# Design review: a minibinder against Brachyspira CheX

The target is the chemotaxis protein CheX from Brachyspira.

Target sequence: MFDLDVVNAFSKGTVVILKSYFNSNVGKGSIKIHRNANHVGGVIVFIGINGDLSGRLMFNMSKATAFKLASALNMESITVIDDMFISTIKEFVNMVAGSAINELSTKHIDLDMTPPAILMSDQLSMLERENDQILSICYKTELGEIFMNLIIFNQTPS

Starting binder sequence: SEEEEEEDKLFEFMLKLAIKPSKKGESPNYEIEPSADGKKITVKVNGEIVQEILWMGDPKNVKIIR

Here is the predicted structure of the unmutated complex.
């Protein structure tokens, strides 16, 4: 079951980080609760969340959107998948998770994070645990759609 | 801004709809989708539209149109 404070912390963290690098509004589209992450082709970046709860934060976006995000974060054109692209996309999820963890600490929810990982393919699929639900938020940006996927593993309360 | 505040209220309303406790033993697939102008919210459960809500800027002042 998803906690409103937890979801808000990650959602606000996503908006804060995106707005730090763009002057445009970050629109919010659909909210989904489901067993399969949305795939828009291209890129998944993810990070593990541990501590008072266990879960995973994942971002999915097209390769085109990922190039634009990486370019905006570095303030230079990035048009190939190289070390700069990879490190920049990983830093994006680090910043969002860090922002969320800092906010949740003020609410006495103490979390930590793993190093991030990135997956890239035109036919990308990640198997989630069949009994875990995913909360997905679509962020509509000038760069394209960015899907935030939050998974909270069911075993934390027990 | 006023537009940002209105969008934040809409999003929070949608989020509360999405994370409401489901019936015991069920884990339905929810999709909460705003219209392009932000004035209508469509609620889908397991792919089926179960509710359409007219959003009038305030969570206390909504009209269910389906």
């Amino acid at each position: 079951m998803f906690d409103l404070d937890v979801v808000n912390a990650f959602s606000k963290g996503t908006v804060v980080i995106l707005k730090s690098y763009f002057n445009s509004n970050v629109g919010k589209g659909s909210i989904k609760i489901h067993r399969n992450a949305n795939h828009v082709g291209g890129v998944i970046v993810f990070i593990g969340i541990n501590g008072d709860l266990s879960g995973r934060l994942m971002f999915n976006m097209s390769k085109a959107t990922a190039f634009k995000l990486a370019s905006a974060l570095n303030m230079e054109s990035i048009t190939v998948i190289d070390d700069m692209f990879i490190s920049t996309i990983k830093e994006f999820v680090n910043m969002v998770a860090g922002s969320a963890i800092n906010e949740l600490s003020t609410k006495h929810i103490d979390l930590d994070m793993t190093p991030p990982a990135i997956l890239m393919s035109d036919q990308l699929s990640m198997l989630e645990r069949e009994n875990d639900q995913i909360l997905s938020i679509c962020y509509k940006t000038e760069l394209g759609e960015i899907f935030m996927n939050l998974i909270i593993f069911n075993q934390t309360p027990s | 801004s006023e537009e940002e505040e209105e969008e934040d209220k809409l999003f929070e309303f949608m989020l509360k709809l999405a994370i409401k406790p489901s019936k015991k033993g069920e884990s339905p697939n929810y999709e909460i989708e705003p219209s392009a102008d932000g004035k209508k919210i469509t609620v889908k459960v397991n792919g089926e539209i179960v509710q359409e809500i007219l959003w009038m800027g305030d969570p206390k002042n909504v009209k269910i149109i389906r």

All structures and binding outcomes here are computed, and none has been tested by experiment.

## F11K/N29R/E31D

After F11K/N29R/E31D, the binder is predicted to hold the target far more loosely than the starting design does. No reliable bound arrangement emerges. Binder F11 normally lies against target K28, I31 and I137, while binder N29 and E31 meet target H34 and K32. Replacing an aromatic ring with a positive charge beside two isoleucines and a lysine is a plausible cause, though the other swaps may contribute.

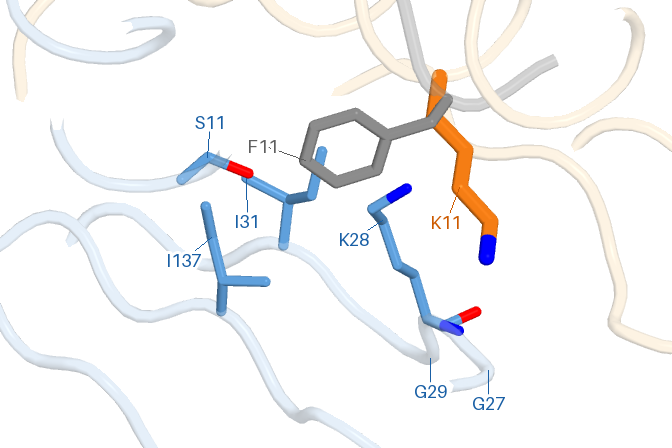
F11K is overlaid on the earlier pose near target K28, I31 and I137, with the old side chain gray, the new one orange and target residues blue. Here and below, any dashes link polar atoms that lie close in one sampled model; a bond that most other predictions lack is treated as absent in the text.

## K23E/P28N/E33S

With K23E/P28N/E33S, predicted binding improves on the starting design. Binder position 23 makes no lasting contact before or after. In the binder's loop, N28 grazes target I33 as the proline did, but no longer reaches target Q133. Binder S33 touches target S30 more lightly than the glutamate did. These contacts do not explain the gain. This variant becomes the working design.

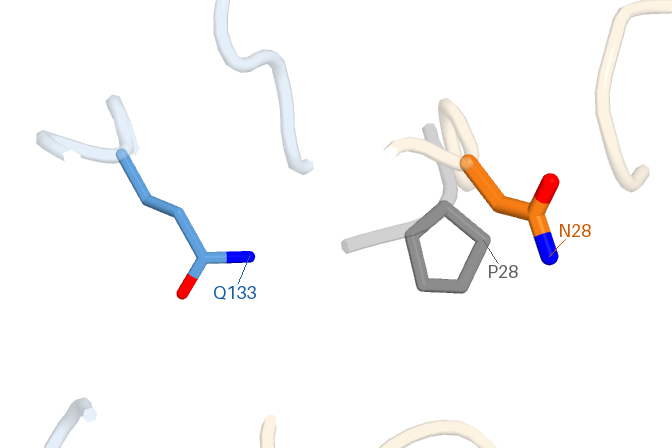
P28N is shown with target Q133.

## E7R/N29E/I32V

For E7R/N29E/I32V, the computed result is parity with the working design. Binder E29 settles against target H34, which the asparagine only brushed, and binder V32 keeps the backbone hydrogen bond to target I31. Binder R7, however, loses the glutamate's hydrogen bond to target N25, and the salt bridge from binder D8 to target K28 disappears. Gains and losses may cancel, and the swaps are not kept.

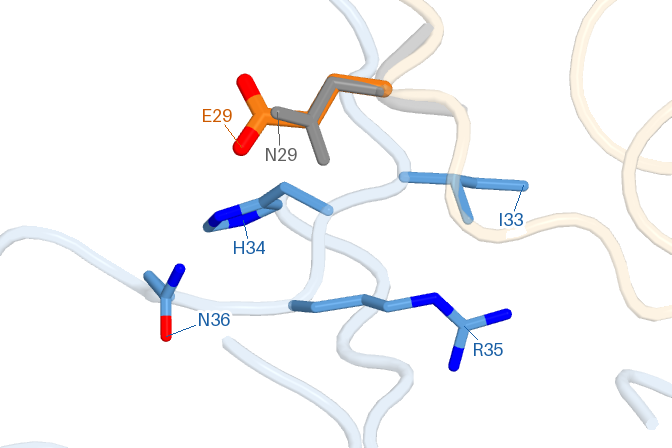
N29E is shown beside target I33, H34, R35 and N36.

## N29E/I32V/Q51R

Under N29E/I32V/Q51R, predicted affinity goes up. Binder E29 again rests on target H34, a reasonable partner for a carboxylate. Binder V32, well suited to a strand, preserves the backbone bond to target I31, and binder position 51 stays off the interface. The binder's helix gains contacts from I19, S22 and E23 to target L135, I33 and M1, respectively. The previous variant shares two of these swaps, so adding Q51R or omitting E7R may make the difference. All three enter the working design.

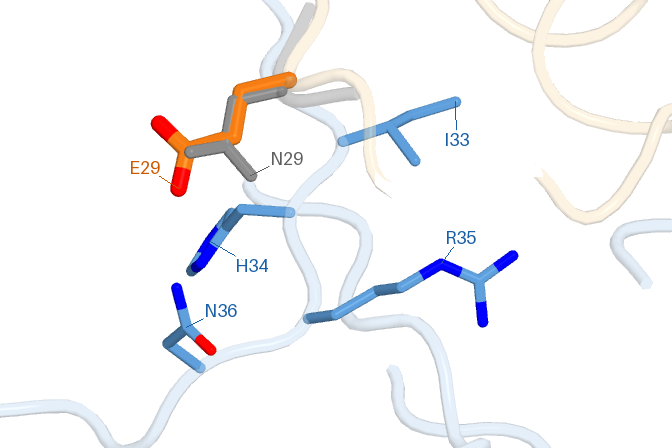
N29E is shown in this variant with target I33, H34, R35 and N36.

## S22A/S27A/V45A

The binding outlook for S22A/S27A/V45A is likely neutral. Binder A22 sits against target I33 as the serine did, suggesting that a small side chain suffices without a hydroxyl. Binder position 27 gives up only a faint contact with target R35, and position 45 has none to lose. The working design is unchanged.

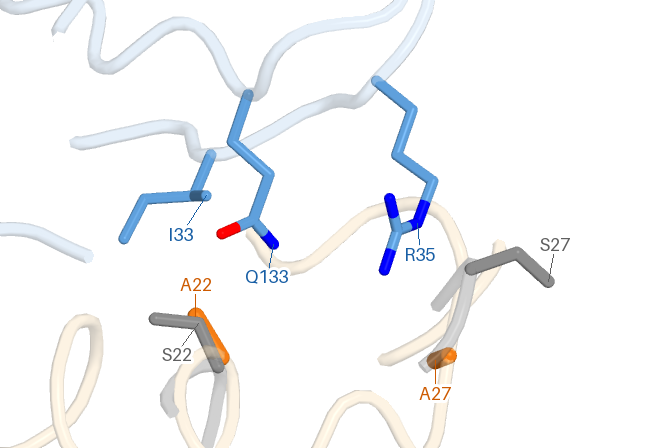
S22A and S27A are shown with target I33, R35 and Q133.

## S22A/P34A/R66L

S22A/P34A/R66L is predicted to be strongly unfavorable, and yields no dependable model of the complex. S22A was tolerated in the previous variant, which shifts suspicion to the other swaps. Binder P34 rests on target G29, where its rigid ring may fit well against a residue with no side chain. Binder R66 makes no stable target contact, but an effect on the binder's fold remains possible.

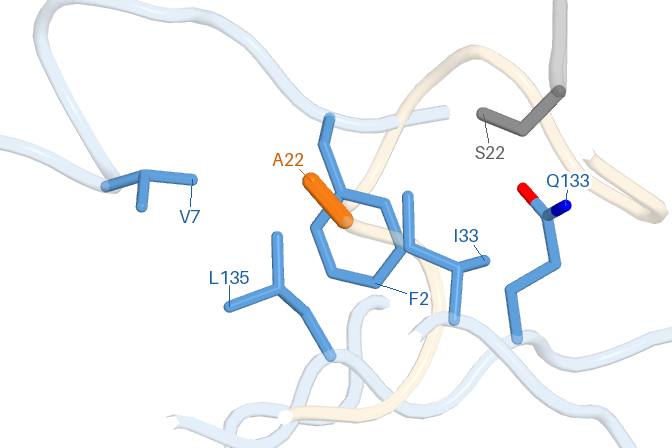
S22A is overlaid on the earlier pose near target I33, Q133 and L135.

## A18Y/S33N

After A18Y/S33N, the modelled hold on the target is far looser than the working design's, with no trustworthy placement of the binder. Binder A18 sits against target I33, whereas binder S33 only skims target S30. Tyrosine may be too large for the space that alanine fills, although the swaps are not separated.

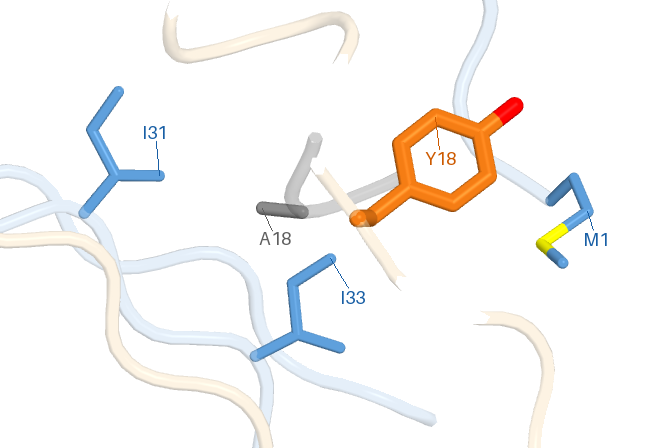
A18Y is shown with target M1, I31 and I33.

## I19P/S33F/P34G

With I19P/S33F/P34G, predicted binding deteriorates sharply, and the binder's position becomes uncertain. Binder I19 had supplied nonpolar contact with target F2 and L135, and proline there could also distort the helix. On the binder's strand, S33F puts a large ring where serine brushed target S30, and P34G removes the ring lying over target G29. Any of these could be responsible.

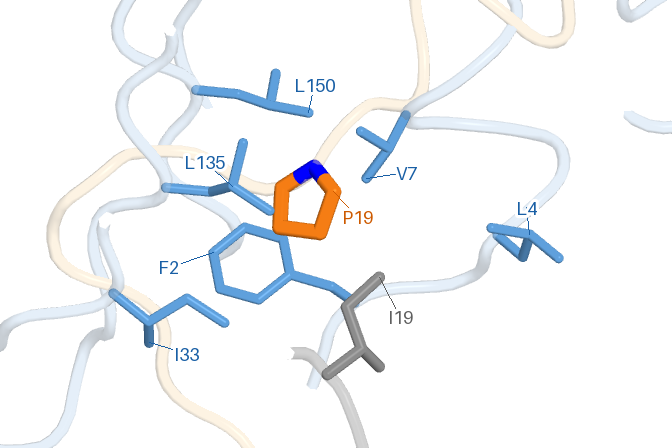
I19P is overlaid on the earlier pose near target F2, L4, I33 and L135.

## E12D/I19W

For E12D/I19W, the computed result is a loss relative to the working design. Binder W19 spreads across target M1, F2, D3, L4 and V7, but gives up the isoleucine's contact with target L135. The shorter binder D12 leaves target L4 and only grazes target N8, while binder Y30 loses side-chain contact with target I33. Broader contact at one position need not mean a better overall fit.

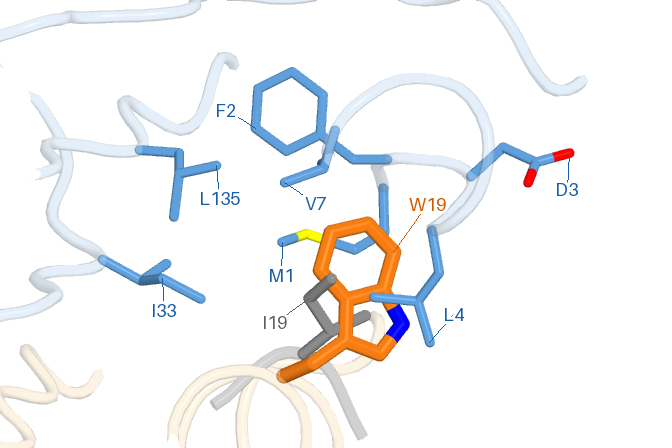
I19W is shown with target M1, F2, D3, L4, V7 and L135.

## E12V/L15M/E23Y

Under E12V/L15M/E23Y, predicted affinity goes down. Binder M15 keeps the leucine's contacts with target L4, V7 and I31 and adds N8. Binder V12, however, loses target L4, and binder Y23 loses target M1. Binder A18 also moves from target I33 to I31, and binder I19 leaves target L135. The helix appears to sit less well, though no single swap can be blamed.

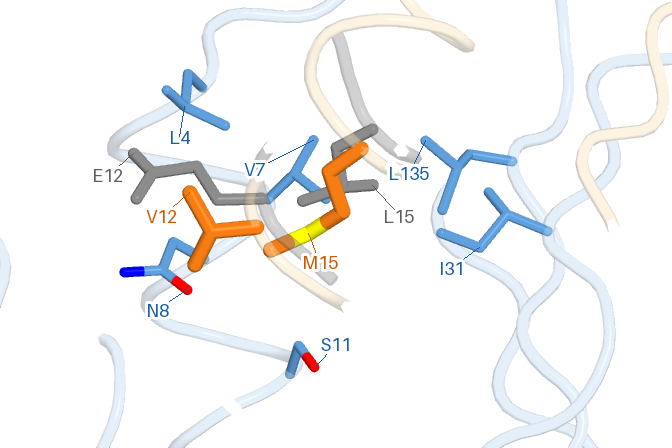
L15M and E12V are shown with target L4, V7, N8 and I31.

## F11M/P34N

The binding outlook for F11M/P34N is likely very negative. The binder shifts on the target: its M11 meets target L4, V7 and I31, abandoning the phenylalanine's contacts with S11, K28 and I137. Binder N34 leaves target G29 and just reaches target K28. The salt bridges from binder E4 and D8 to target K19 and K28 break, and a new one from binder E29 to target K32 does not compensate. One or both original rings probably help fix the binder's position.

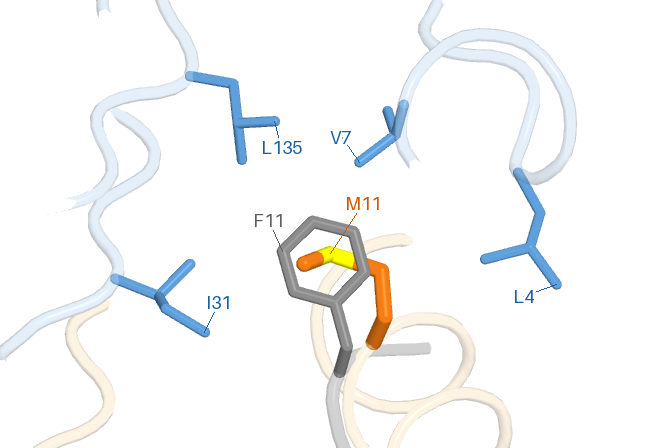
F11M is shown with target L4, V7, I31 and L135, with the old binder laid onto the new pose.

## L15V/A18R

L15V/A18R is predicted to be highly unfavorable, leaving no credible docked structure. Binder L15 spans target L4, V7 and I31, and valine is both shorter and less suited to a helix. A18R brings a long, charged side chain to the nonpolar target I33. Both are plausible liabilities.

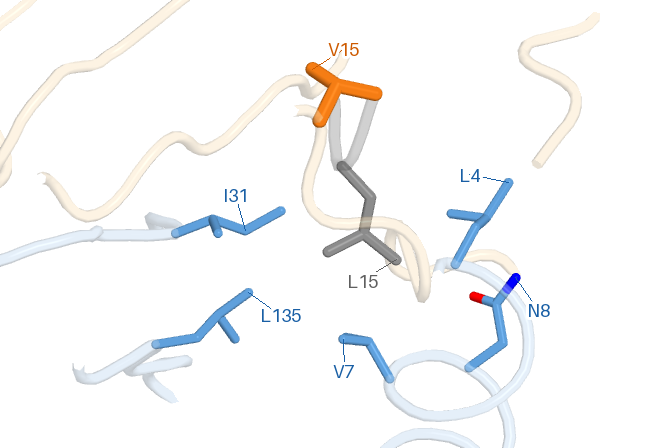
L15V is overlaid on the earlier pose near target L4, V7 and I31.

## L15V/A18G

After L15V/A18G, the predicted grip is again far weaker than the working design's, and no bound pose is well supported. Glycine removes the binder methyl group that meets target I33 and makes the helix more flexible. L15V is common to this variant and the previous one, making it a suspect, but binder position 18 may also tolerate neither growth nor shrinkage.

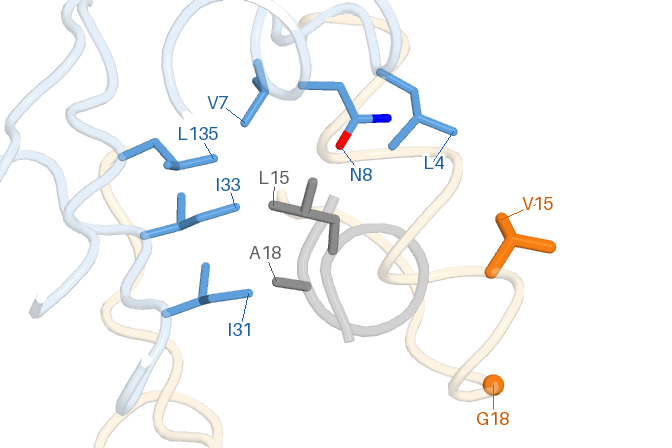
L15V and A18G are overlaid on the earlier pose near target L4, V7, I31 and I33.

## L15Y/S27V/E31Q

With L15Y/S27V/E31Q, modelled binding deteriorates greatly. Binder Y15 retains target L4 and V7 and hydrogen-bonds to the backbone of target F2, but loses target I31. Binder V27 still skims target R35, and binder Q31 still lies against target S30 and K32, now without a charge to complement the lysine. Binder D8, K16 and I19 lose target K28, L4 and F2, respectively. The bulky tyrosine may unseat the helix, at a cost its hydrogen bond cannot repay.

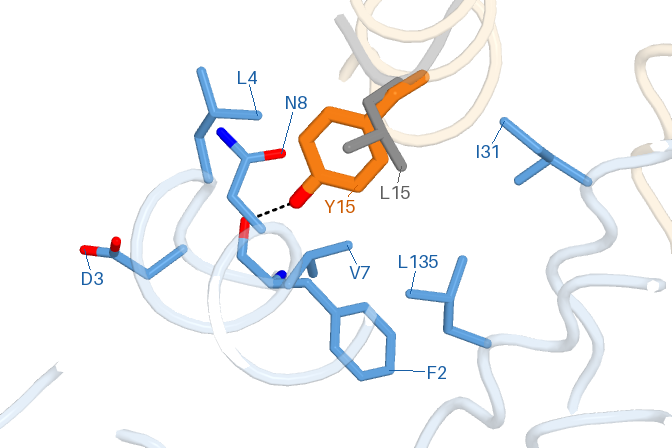
L15Y is shown with target F2, L4, V7 and I31.

## F11L/I19F/Y30R

For F11L/I19F/Y30R, the prediction is a loss against the working design. Binder L11 retains only target K28, losing S11, I31 and I137. Binder F19 extends its reach to target L4, V7 and I33, but binder E12 and L15 both lose target L4. Binder R30 keeps the backbone bond to target I33 without the tyrosine's side-chain contact. As with tryptophan, a ring at binder position 19 may gain contacts at its neighbors' expense.

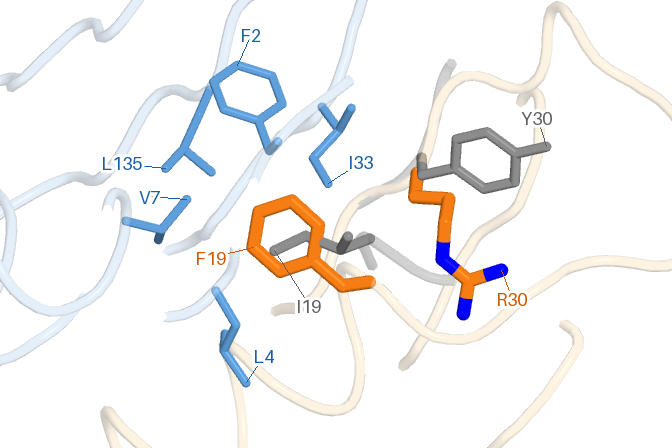
I19F and Y30R are shown with target F2, L4, V7, I33 and L135.

## N46D/I49V

Under N46D/I49V, computed affinity rises. Neither binder position has a lasting target contact before or after, so the effect is presumably indirect. Binder N28 gains a backbone hydrogen bond to target R35 as binder E26 loses its own, and binder E29 reaches target K32. Binder I19 and Y30 lose side-chain contact with target L135 and I33. Much of this rearrangement also occurs in the neutral S22A/S27A/V45A variant, so it does not fully explain the gain. Both swaps join the working design.

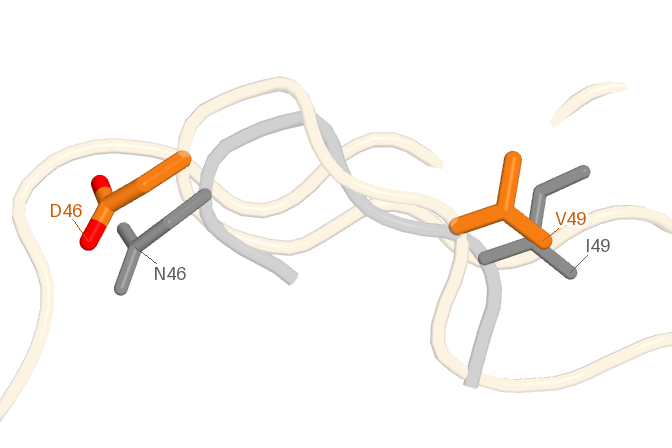
N46D and I49V are shown, with no target residue close enough to draw.

## E4N/E12W/S22T

The binding outlook for E4N/E12W/S22T is likely negative. Binder N4 reduces the salt bridge with target K19 to a hydrogen bond. Binder W12 makes firmer contact with target L4, but binder T22 loses both the serine's contact with target I33 and its hydrogen bond involving the backbone, made with target Q133. Binder A18 also leaves target I33. Since alanine was tolerated at binder position 22, threonine's branching may be the difficulty, alongside the lost charge pair.

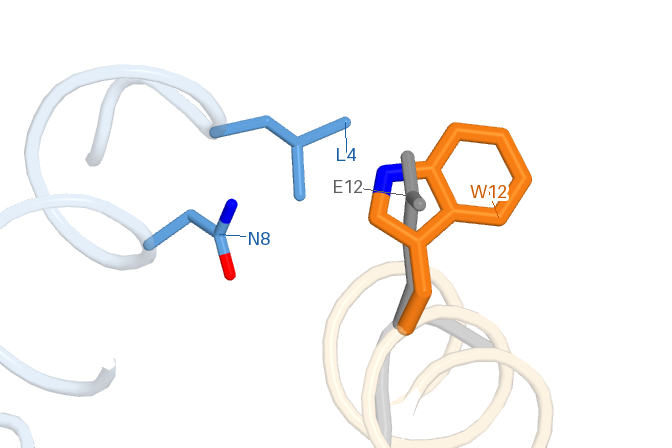
E12W is shown with target L4 and N8.

## E7R/I65L

E7R/I65L is predicted to be neutral for binding. Binder E7 has no persistent target contact in the working design, and arginine only brushes target N25. Binder position 65 stays away from the interface. Both positions appear peripheral, and neither swap is kept.

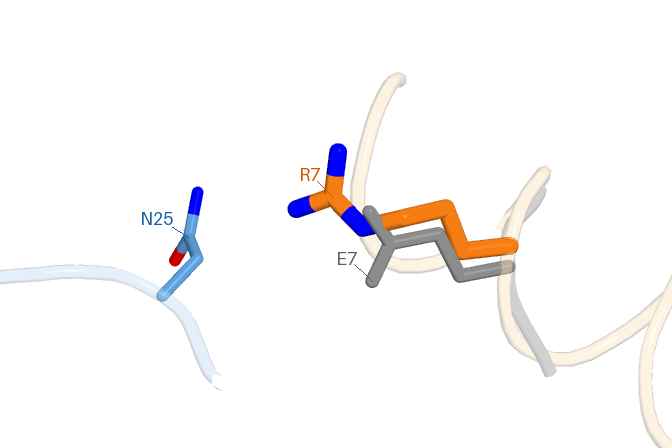
E7R is shown with target N25.

## E26S/S33E/V50I

After E26S/S33E/V50I, the binder is expected to hold the target more loosely than the working design does. Binder E33 restores the starting contact with target S30, and binder position 50 remains off the interface. Binder S26 gains a hydrogen bond with target R35, but the backbone bond from binder N28 to that arginine is lost, as is the bond from binder S22 to target Q133. This exchange may account for the decline.

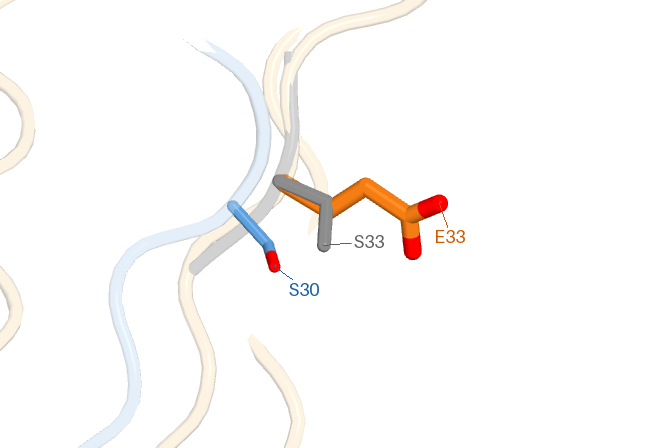
S33E is shown with target S30.

## The final design

The best design overall is the N46D/I49V variant, which carries K23E/P28N/N29E/I32V/E33S/N46D/I49V/Q51R relative to the start. It is predicted to bind far better than the starting design, and its interface is modelled with confidence.

Final binder sequence: SEEEEEEDKLFEFMLKLAIKPSEKGESNEYEVSPSADGKKITVKVDGEVVREILWMGDPKNVKIIR

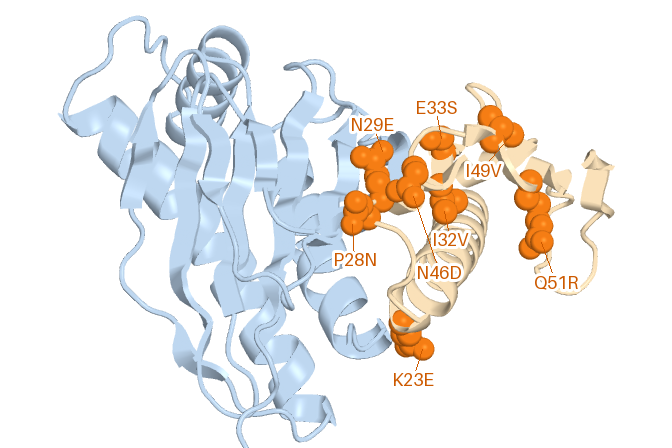
The whole final complex is shown with the target pale blue, the binder pale orange and the side chains that differ from the start as orange spheres.

## What the predictions favor against CheX

The predictions favor a binder that combines a closely fitted helix with a strand paired to the target's own. On the helix, they favor phenylalanine at binder position 11, against target S11, K28, I31 and I137, and leucine at 15, against target L4, V7 and I31. Binder M14 and K16 add contact with target I31 and L4. Small binder residues at 18 and 22 suit target I33, isoleucine at 19 suits target F2 and I33, and binder E4 supplies a negative charge for target K19.

Along the strand and its preceding loop, binder N28, Y30 and V32 make backbone hydrogen bonds with target R35, I33 and I31. The favored side chains are glutamates at binder positions 29 and 31, near target K32 and H34, and proline at 34, over target G29.

Every variant that replaces binder F11, L15, A18, I19 or P34 is predicted to bind worse, although each carries more than one swap. The predictions therefore argue against extra bulk at binder positions 15, 18 and 19, against shortening 15, and against removing the rings at 11 and 34. They favor leaving that core intact and varying the strand, loops and positions away from the interface, where the retained swaps mostly lie.